# Antibody Fv design against a Thermoflexus cold-shock protein

The target is a cold-shock protein from Thermoflexus sp.

Target sequence: MCPRCRAEAAKPKRKLEPGRTYEGRVKWFNPEKGYGFIRCEDGTEIFFHRTAILRPGLALEADQPVTFEVELTPKGPQAVRVTPIPTSTSPVSESERSAG

Starting Fv, numbered sequentially along each chain (H: heavy, L: light; target residues have no prefix): VH: QVQLPESGPRLVKPSETLSLTCSVSGESVDSDRSSWTWIRQHPGKGLEWIGNIYAGGYTYYSPSLKTRLTISIDTSKNQFYLRLNSATAADTAVYYCARYLNSPGDSGDFIDGFDVWGQGTTVTVSS VL: DIVMTQSPLSLPVTPGEPASISCRSSQSLLSRYGENDLDWYLQKPGQSPQLLIYLGSNRFSGVPDRFSGSGSGTYFTLKISRVEAEDVGVYYCMQNGYTPWTFGQGTKVEIK

Predicted starting complex, target first:
């Protein structure tokens, strides 16, 4: 444990509850095994299976922002209705092109 | 190196409450990814799942025990507990606490099972 | 409740030989995720149980590769390719797909 890693202690963890929508980023996803984990900004992590991804067949990349809901199971909480968050709809390409 | 020592009275009289404590070290009992479990083993017999609890206080109980059973967490002491009311001789067993892990372990491999167990404590219910 | 039935219940072995233990469940253990909710545990003499195999076939960290799990649905097998003296104890299968989670009755493996 690094005692000088202030970012690790900066945000209190929250409890994941059913009936709420949360935001996080894909920590990793294994497309061959069909499961992965989502990490929230406060360090909270939750398991998801590919069948929880709202659009069938979508492979999620590491660091992909997502929303999700929680299902409580005897094995622990699991993410459901995992939905990619669009990264940008701004006219960033116009700014880059304009050099103006 | 998570450790889960069990503690509590080794002898319980019939009709009284069987109460056990599992003291968790090396991990917070408030973990997002673990559930905490009681399992017992009757003399000369196999293993019986009693129930799980995880953060937020959510519990799953064996149906045969649930009318007498309470499992609870104390995050300030980093402990979880078993209470089994109205004890009978049939409750005589070795009681284990265990961590159920549904997440990557230290090696990075996903784990779906009881990866850490306490040493077990024998409880005898007898007059 | 799902009944887990192991065979054999007693398995005397000679070191260096293979061993095989079967486990049948009264219902399919194949989950909605396409995984089998079946673990194998070993309880060595005088010890707490320890995880060997999870989800039917995945070896837990630190478990020697002489242990392997296979099967699907209602029939599962644990194999030890070459038994060693340290492998003695009682082996349990367990299902964790349906509450109550239930164990098989155990298979006692001992050196003959």
């Amino acid at each position: 444990m690094c005692p000088r890693c202030r970012a690790e202690a900066a945000k209190p963890k929250r409890k994941l509850e059913p009936g709420r929508t949360y935001e996080g980023r894909v920590k990793w996803f294994n497309p061959e095994k069909g499961y992965g984990f989502i990490r929230c900004e406060d360090g909270t992590e939750i398991f998801f299976h590919r069948t929880a991804i709202l659009r069938p067949g979508l492979a999620l990349e590491a660091d992909q922002p997502v929303t999700f809901e929680v299902e409580l199971t005897p094995k622990g909480p699991q993410a459901v209705r995992v939905t990619p968050i669009p990264t940008s709809t701004s006219p960033v390409s116009e700014s880059e092109r304009s050099a103006g | 190196q998570v450790q889960l020592p069990e503690s509590g009275p080794r002898l319980v009289k019939p009709s009284e409450t069987l109460s056990l404590t599992c003291s968790v070290s090396g991990e917070s009992v408030d973990s997002d990814r673990s559930s905490w479990t009681w399992i017992r083993q009757h003399p000369g017999k196999g293993l019986e799942w009693i129930g799980n609890i995880y953060a937020g206080g959510y519990t799953y109980y064996s149906p045969s025990l649930k009318t007498r059973l309470t499992i609870s967490i104390d995050t300030s002491k980093n402990q979880f507990y078993l209470r089994l009311n109205s004890a009978t001789a049939a409750d005589t067993a070795v009681y284990y606490c265990a961590r159920y892990l549904n997440s990557p372990g230290d090696s990075g491999d996903f784990i779906d099972g009881f990866d850490v167990w306490g040493q077990g404590t024998t409880v005898t219910v007898s007059s | 409740d799902i009944v887990m039935t192991q065979s054999p219940l007693s398995l005397p072995v000679t070191p260096g030989e293979p061993a095989s233990i079967s486990c049948r469940s009264s219902q399919s253990l194949l989950s909605r995720y396409g995984e089998n909710d079946l673990d194998w545990y070993l309880q060595k003499p005088g010890q707490s149980p320890q995880l060997l195999i999870y989800l039917g076939s995945n070896r837990f960290s630190g478990v020697p590769d002489r242990f392997s799990g296979s099967g699907s649905g209602t029939y599962f097998t644990l194999k030890i390719s070459r038994v060693e003296a340290e492998d003695v104890g009682v082996y349990y299968c367990m299902q964790n797909g349906y509450t109550p989670w239930t164990f098989g009755q155990g298979t006692k493996v001992e050196i003959k």

All structures and outcomes here come from computational prediction rather than measurement.

## Trial 1: H:Y100V, H:F110L, L:Y33M, L:N96R

In silico, this variant's affinity declines relative to the starting design, which remains the template. H:Leu110 keeps the packing against Tyr35, Phe37 and Phe47, but L:Met33 loses hydrogen bonds to His49 and Gln78. H:Val100 lets go of Lys75, while L:Arg96 puts a positive charge beside that lysine, probably repelling it.

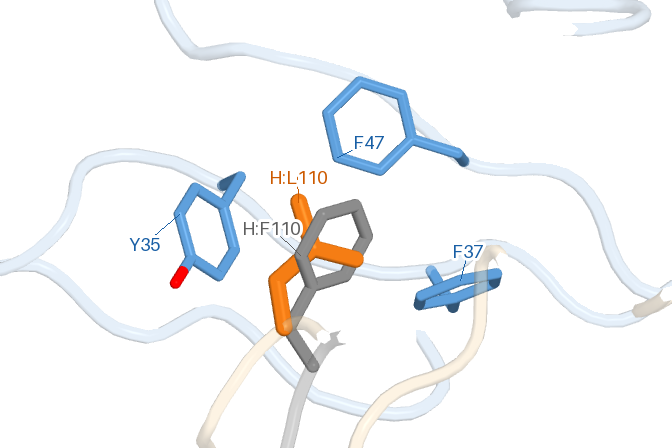
H:F110L beside Tyr35, Phe37 and Phe47, with the old side chain gray, the new one orange and target residues blue. Here and below, any dashes link polar atoms that lie close in one sampled model; the text goes by what most predictions agree on, which may be fewer bonds.

## Trial 2: H:D32A, H:A55Y, H:Y60K, H:N102F

Predicted affinity goes up, and this variant becomes the template. In a shifted pose, H:Phe102 in CDR-H3 adds nonpolar packing on Phe47, and H:Tyr54 hydrogen-bonds to the Pro74 backbone. H:Ala32 rests against Glu45, possibly a better neighbor for it than aspartate. H:Tyr55 only grazes the target, and H:Lys60 gives up the old tyrosine's contacts.

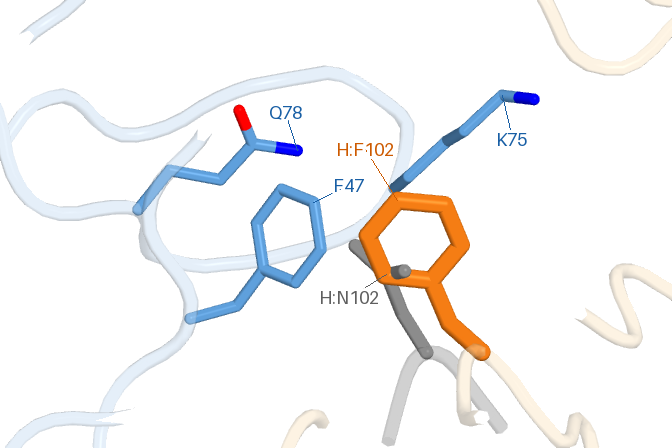
H:N102F with Phe47, Lys75 and Gln78.

## Trial 3: H:D30N, H:G56L, H:S107D

When these mutations are modeled, the complex is stabilized, and all are carried forward. H:Leu56 in CDR-H2 packs on Thr44, giving nonpolar contact that glycine cannot, and H:Arg33 gains a salt bridge to Glu45. These gains may outweigh the Lys13 salt bridge lost at H:30. H:Asp107 makes no lasting contact.

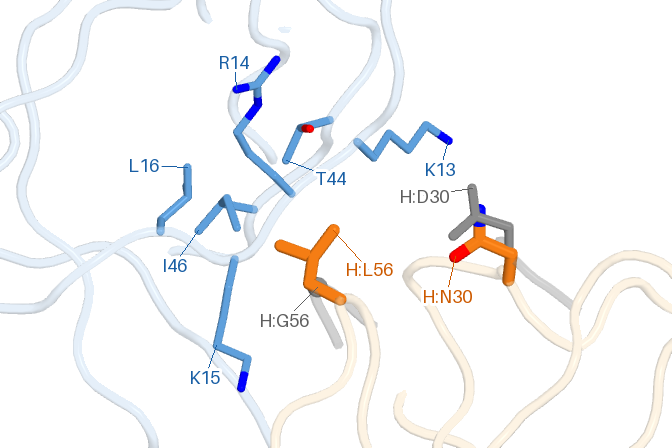
H:G56L and H:D30N near Lys13, Lys15 and Thr44.

## Trial 4: H:Y55A, H:L56H, H:D106Y

Computed affinity falls below the template's. H:Ala55 loses the hydrogen bond that tyrosine now makes to the Glu45 backbone, H:His56 trades Thr44 for Leu16 and Pro77, and the H:Arg33 salt bridge disappears. Extra packing by H:Tyr106 on Phe29 and Asn30 apparently cannot compensate.

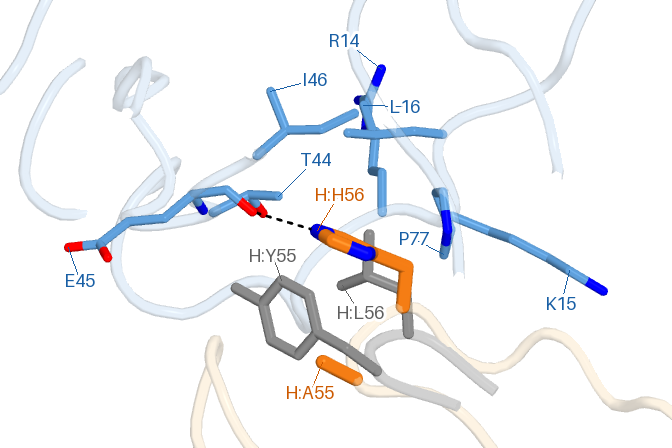
H:L56H and H:Y55A near Leu16, Thr44, Glu45 and Pro77.

## Trial 5: H:A32P, H:F102L, L:G97T

Predicted affinity stays about the same, so the template stands. H:Leu102 only brushes Phe47 and Lys75, and the H:Arg33 salt bridge is lost. New packing on Glu45 by H:Pro32 and H:Tyr55 may offset this. L:Thr97, like glycine, hardly reaches Pro74.

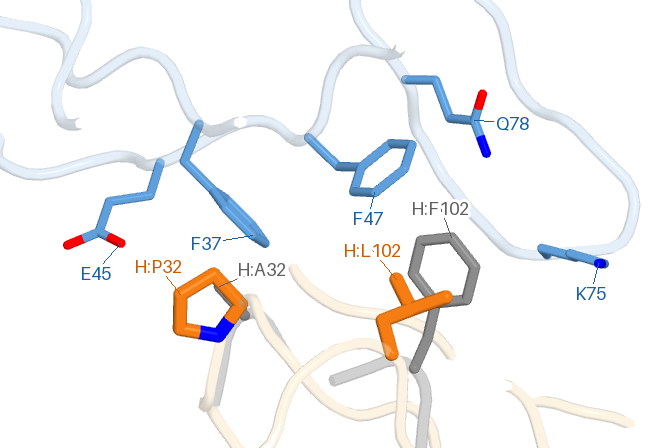
H:F102L and H:A32P with Phe37, Glu45, Phe47 and Lys75.

## Trial 6: H:Y54E, H:D106T, L:R32K, L:D37Y

The modeled complex is strongly destabilized and adopts a different pose. H:Glu54 leaves the Leu72–Gly76 stretch to pair with Arg50, and L:Tyr37 cannot form aspartate's salt bridge to Lys75. Two anchors on the same target loop thus seem to go together. H:Thr106 also loses Trp28 and Asn30, and L:Lys32 holds no contact.

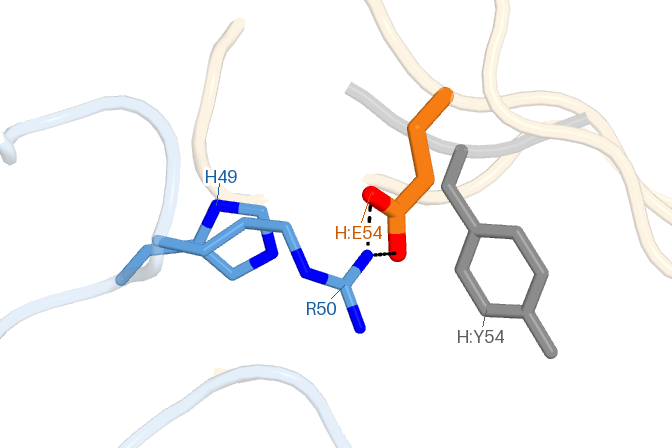
H:Y54E near His49 and Arg50, with the old binder overlaid on the new pose.

## Trial 7: H:N30F, L:Y33T, L:D37L, L:L55T

In silico, affinity drops far below the template's. L:Leu37 in CDR-L1 has no charge to pair with Lys75, a likely cost. L:Thr33 keeps His49 but loses Gln78, while H:Phe30 and L:Thr55 make no stable contact.

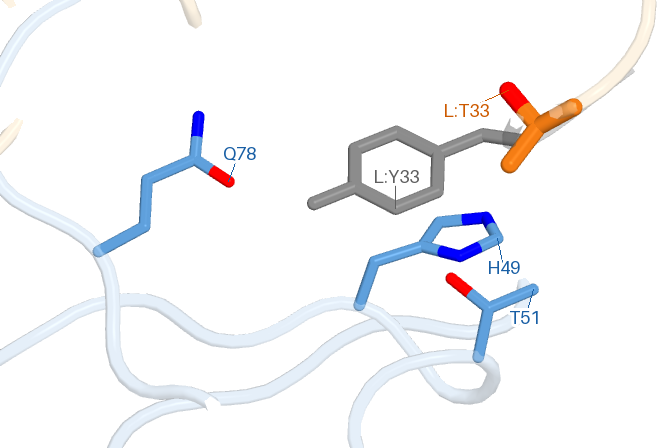
L:Y33T with His49, Thr51 and Gln78.

## Trial 8: H:A32V, H:Y55D, L:Y33T, L:N96L

Predicted affinity goes down. H:Asp55 loses the backbone hydrogen bond and brings an acid near Glu45, plausibly a poor match. L:Thr33 again loses Gln78, L:Leu96 only skims Lys75, and H:Val32 is out of contact.

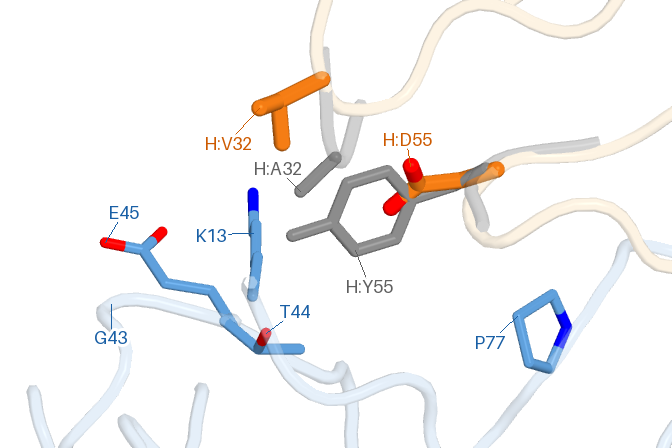
H:Y55D and H:A32V near Thr44, Glu45 and Pro77.

## Trial 9: H:Y55F, H:L56G, L:Y33R

The modeled complex is greatly destabilized. H:Phe55 packs on Lys13 and Thr44 but, lacking a hydroxyl, loses the bond to Glu45. H:Gly56 gives up Thr44, and H:Arg33 loses Phe37 and Glu45. L:Arg33 adds a probably repulsive charge near Lys75.

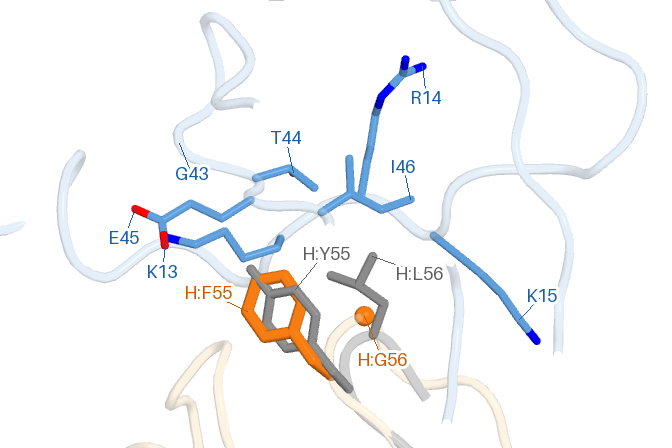
H:Y55F and H:L56G near Lys13, Lys15, Thr44 and Glu45.

## Trial 10: H:Y55S, H:K60Y, H:F102N

Computed affinity declines relative to the template. The restored H:Tyr60 packs on Thr73, Pro74 and Gly76 and hydrogen-bonds to the Thr73 backbone. This apparently cannot make up for H:Asn102 losing Phe47 and the short H:Ser55 losing Glu45.

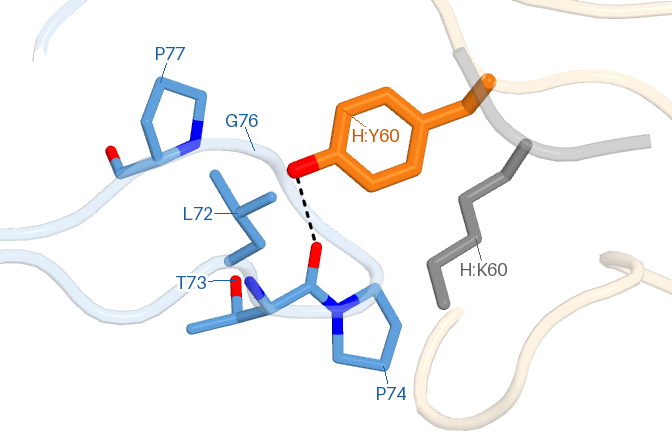
H:K60Y beside Leu72, Thr73, Pro74 and Gly76.

## Trial 11: H:R33G, H:Y55F, H:Y100F

Predicted affinity decreases. H:Phe100 still packs on Lys75, so the likelier costs lie around Glu45: H:Gly33 removes the salt bridge, along with the Phe37 contact, and H:Phe55 removes the backbone hydrogen bond.

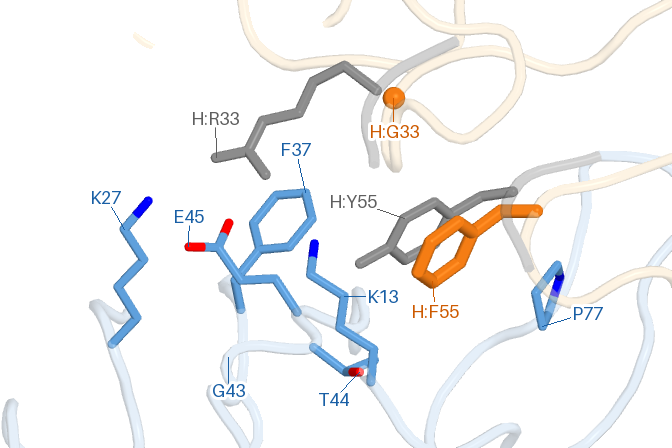
H:Y55F and H:R33G near Phe37, Thr44, Glu45 and Pro77.

## Trial 12: H:G105K, L:Y33L, L:N96V

The modeled complex is essentially unaffected, and the template is retained. L:Leu33 still packs on His49, L:Val96 still packs on Lys75, and H:Lys105 stays peripheral. The Gln78 hydrogen bond is lost, which suggests that it is dispensable and does not by itself explain the earlier declines.

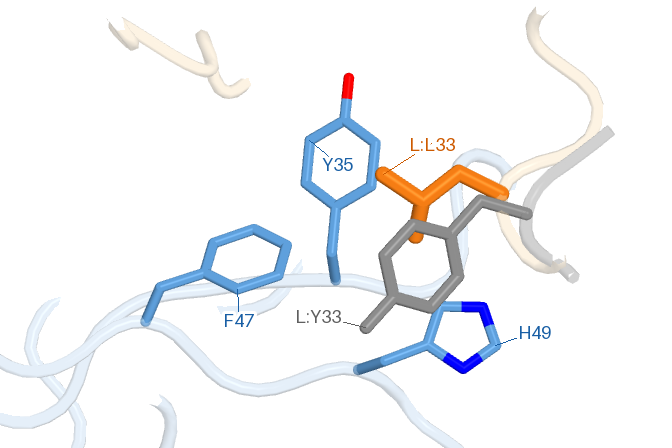
L:Y33L near Tyr35, Phe47 and His49, with the old binder overlaid on the new pose.

## Trial 13: H:Y54N, H:Y100A, H:G108D, L:Y33N

In silico, affinity falls far short of the template's. H:Asn54 packs only on Pro77, and H:Ala100 loses Lys75, so both rings leave this loop. New hydrogen bonds from H:Asp108 to Tyr35 and from L:Asn33 to Thr51 seem a poor exchange for that packing.

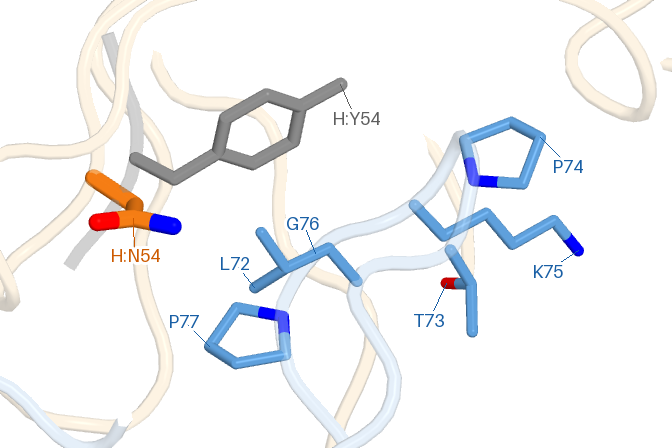
H:Y54N against the Leu72–Pro77 segment.

## Trial 14: H:R33Q, H:Y54E, L:N96D

Predicted affinity goes down sharply. The model finds no reliable binding arrangement, so contacts cannot explain the result. The template's H:Arg33 charge and H:Tyr54 ring are both absent, and either could matter.

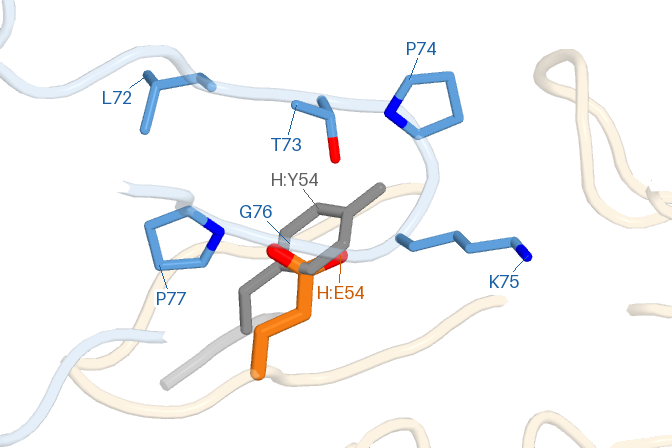
H:Y54E with the Leu72–Pro77 segment.

## Trial 15: H:Y55R, H:Y100W, L:R32Y

The modeled complex is markedly destabilized, and the pose shifts. H:Arg55 loses Glu45, and L:Tyr32 only grazes Thr51. H:Trp100 keeps Lys75, but its bulk may unsettle CDR-H3: H:Phe102 leaves Lys75, and H:Pro104 leaves Tyr35 and Phe37.

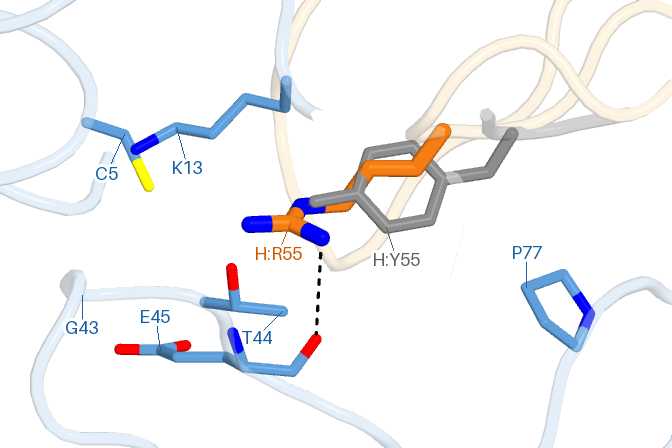
H:Y55R near Thr44, Glu45 and Pro77.

## Trial 16: H:Y55R, H:Y58W, L:T99Y

Computed affinity ends up far below the template's. H:Arg55 keeps the Glu45 backbone bond this time, and L:Tyr99 adds one to Thr73. H:Trp58 trades Lys15 and the Leu16 hydrogen bond for Pro18, Val70 and Glu71, while H:Tyr54 loses its Pro74 packing. These changes do not clearly account for so large a drop.

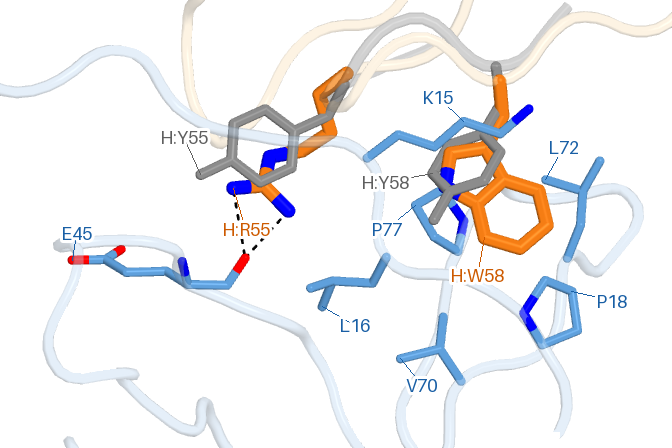
H:Y58W and H:Y55R near Leu16, Glu45, Leu72 and Pro77.

## Trial 17: H:Y54W, H:Y100W, H:G108N, L:W101F

Predicted affinity goes down. H:Trp54 still covers Pro74–Gly76 but misses Leu72, and nearby H:Leu56 and H:Lys60 lose their packing, perhaps displaced by the larger ring. H:Trp100 and L:Phe101 keep their partners, and H:Asn108 makes only glancing contacts.

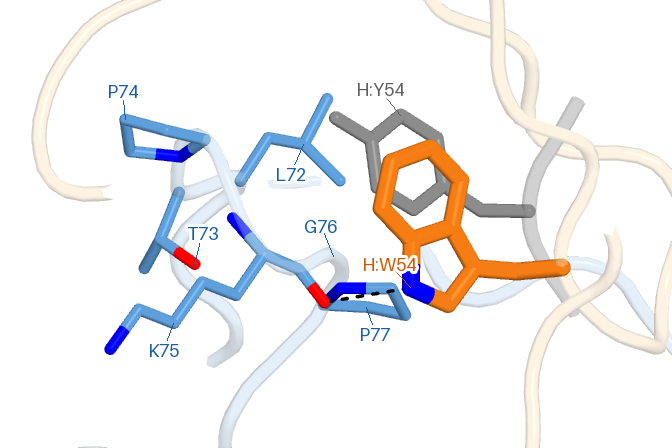
H:Y54W against the Leu72–Pro77 segment.

## Final design

The best design is the template from trial 3, carrying H:D30N, H:D32A, H:A55Y, H:G56L, H:Y60K, H:N102F and H:S107D. It is predicted to bind far better than the start, with moderate confidence in the interface.

Final sequence: VH: QVQLPESGPRLVKPSETLSLTCSVSGESVNSARSSWTWIRQHPGKGLEWIGNIYYLGYTKYSPSLKTRLTISIDTSKNQFYLRLNSATAADTAVYYCARYLFSPGDDGDFIDGFDVWGQGTTVTVSS VL: DIVMTQSPLSLPVTPGEPASISCRSSQSLLSRYGENDLDWYLQKPGQSPQLLIYLGSNRFSGVPDRFSGSGSGTYFTLKISRVEAEDVGVYYCMQNGYTPWTFGQGTKVEIK

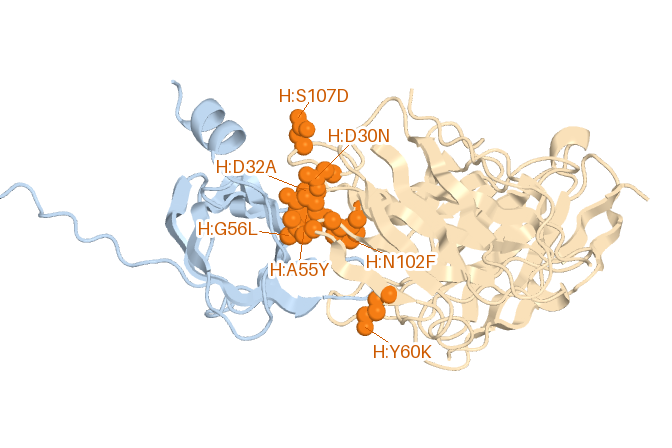
The final complex, with the target pale blue, the binder pale orange and side chains that differ from the start as orange spheres.

## What the target wants from a binder

Mutations were always tested in groups, so individual preferences are inferences. The predictions favor a binder that encloses the Leu72–Pro77 segment. This takes tyrosines at H:54 and H:58, an aromatic ring at H:100, and aspartates at H:112 and L:37 to pair with Lys75. L:Thr99 and L:Trp101 cover Pro74.

The target's aromatic face (Tyr35, Phe37 and Phe47) suits the nonpolar H:Phe102, H:Pro104 and H:Phe110, with H:Asp106 at Trp28 and Asn30. Around Thr44 and Glu45, the models favor H:Tyr55, H:Leu56 and a positive H:Arg33. There appears to be some latitude for leucine at L:33 or H:102, and for valine at L:96.

The predictions argue against putting positive charge beside Lys75, removing L:Asp37, or replacing H:Tyr54 or H:Tyr55, since every such variant scores lower. Enlarging the rings at H:54, H:58 or H:100 to tryptophan also accompanies weaker predicted binding.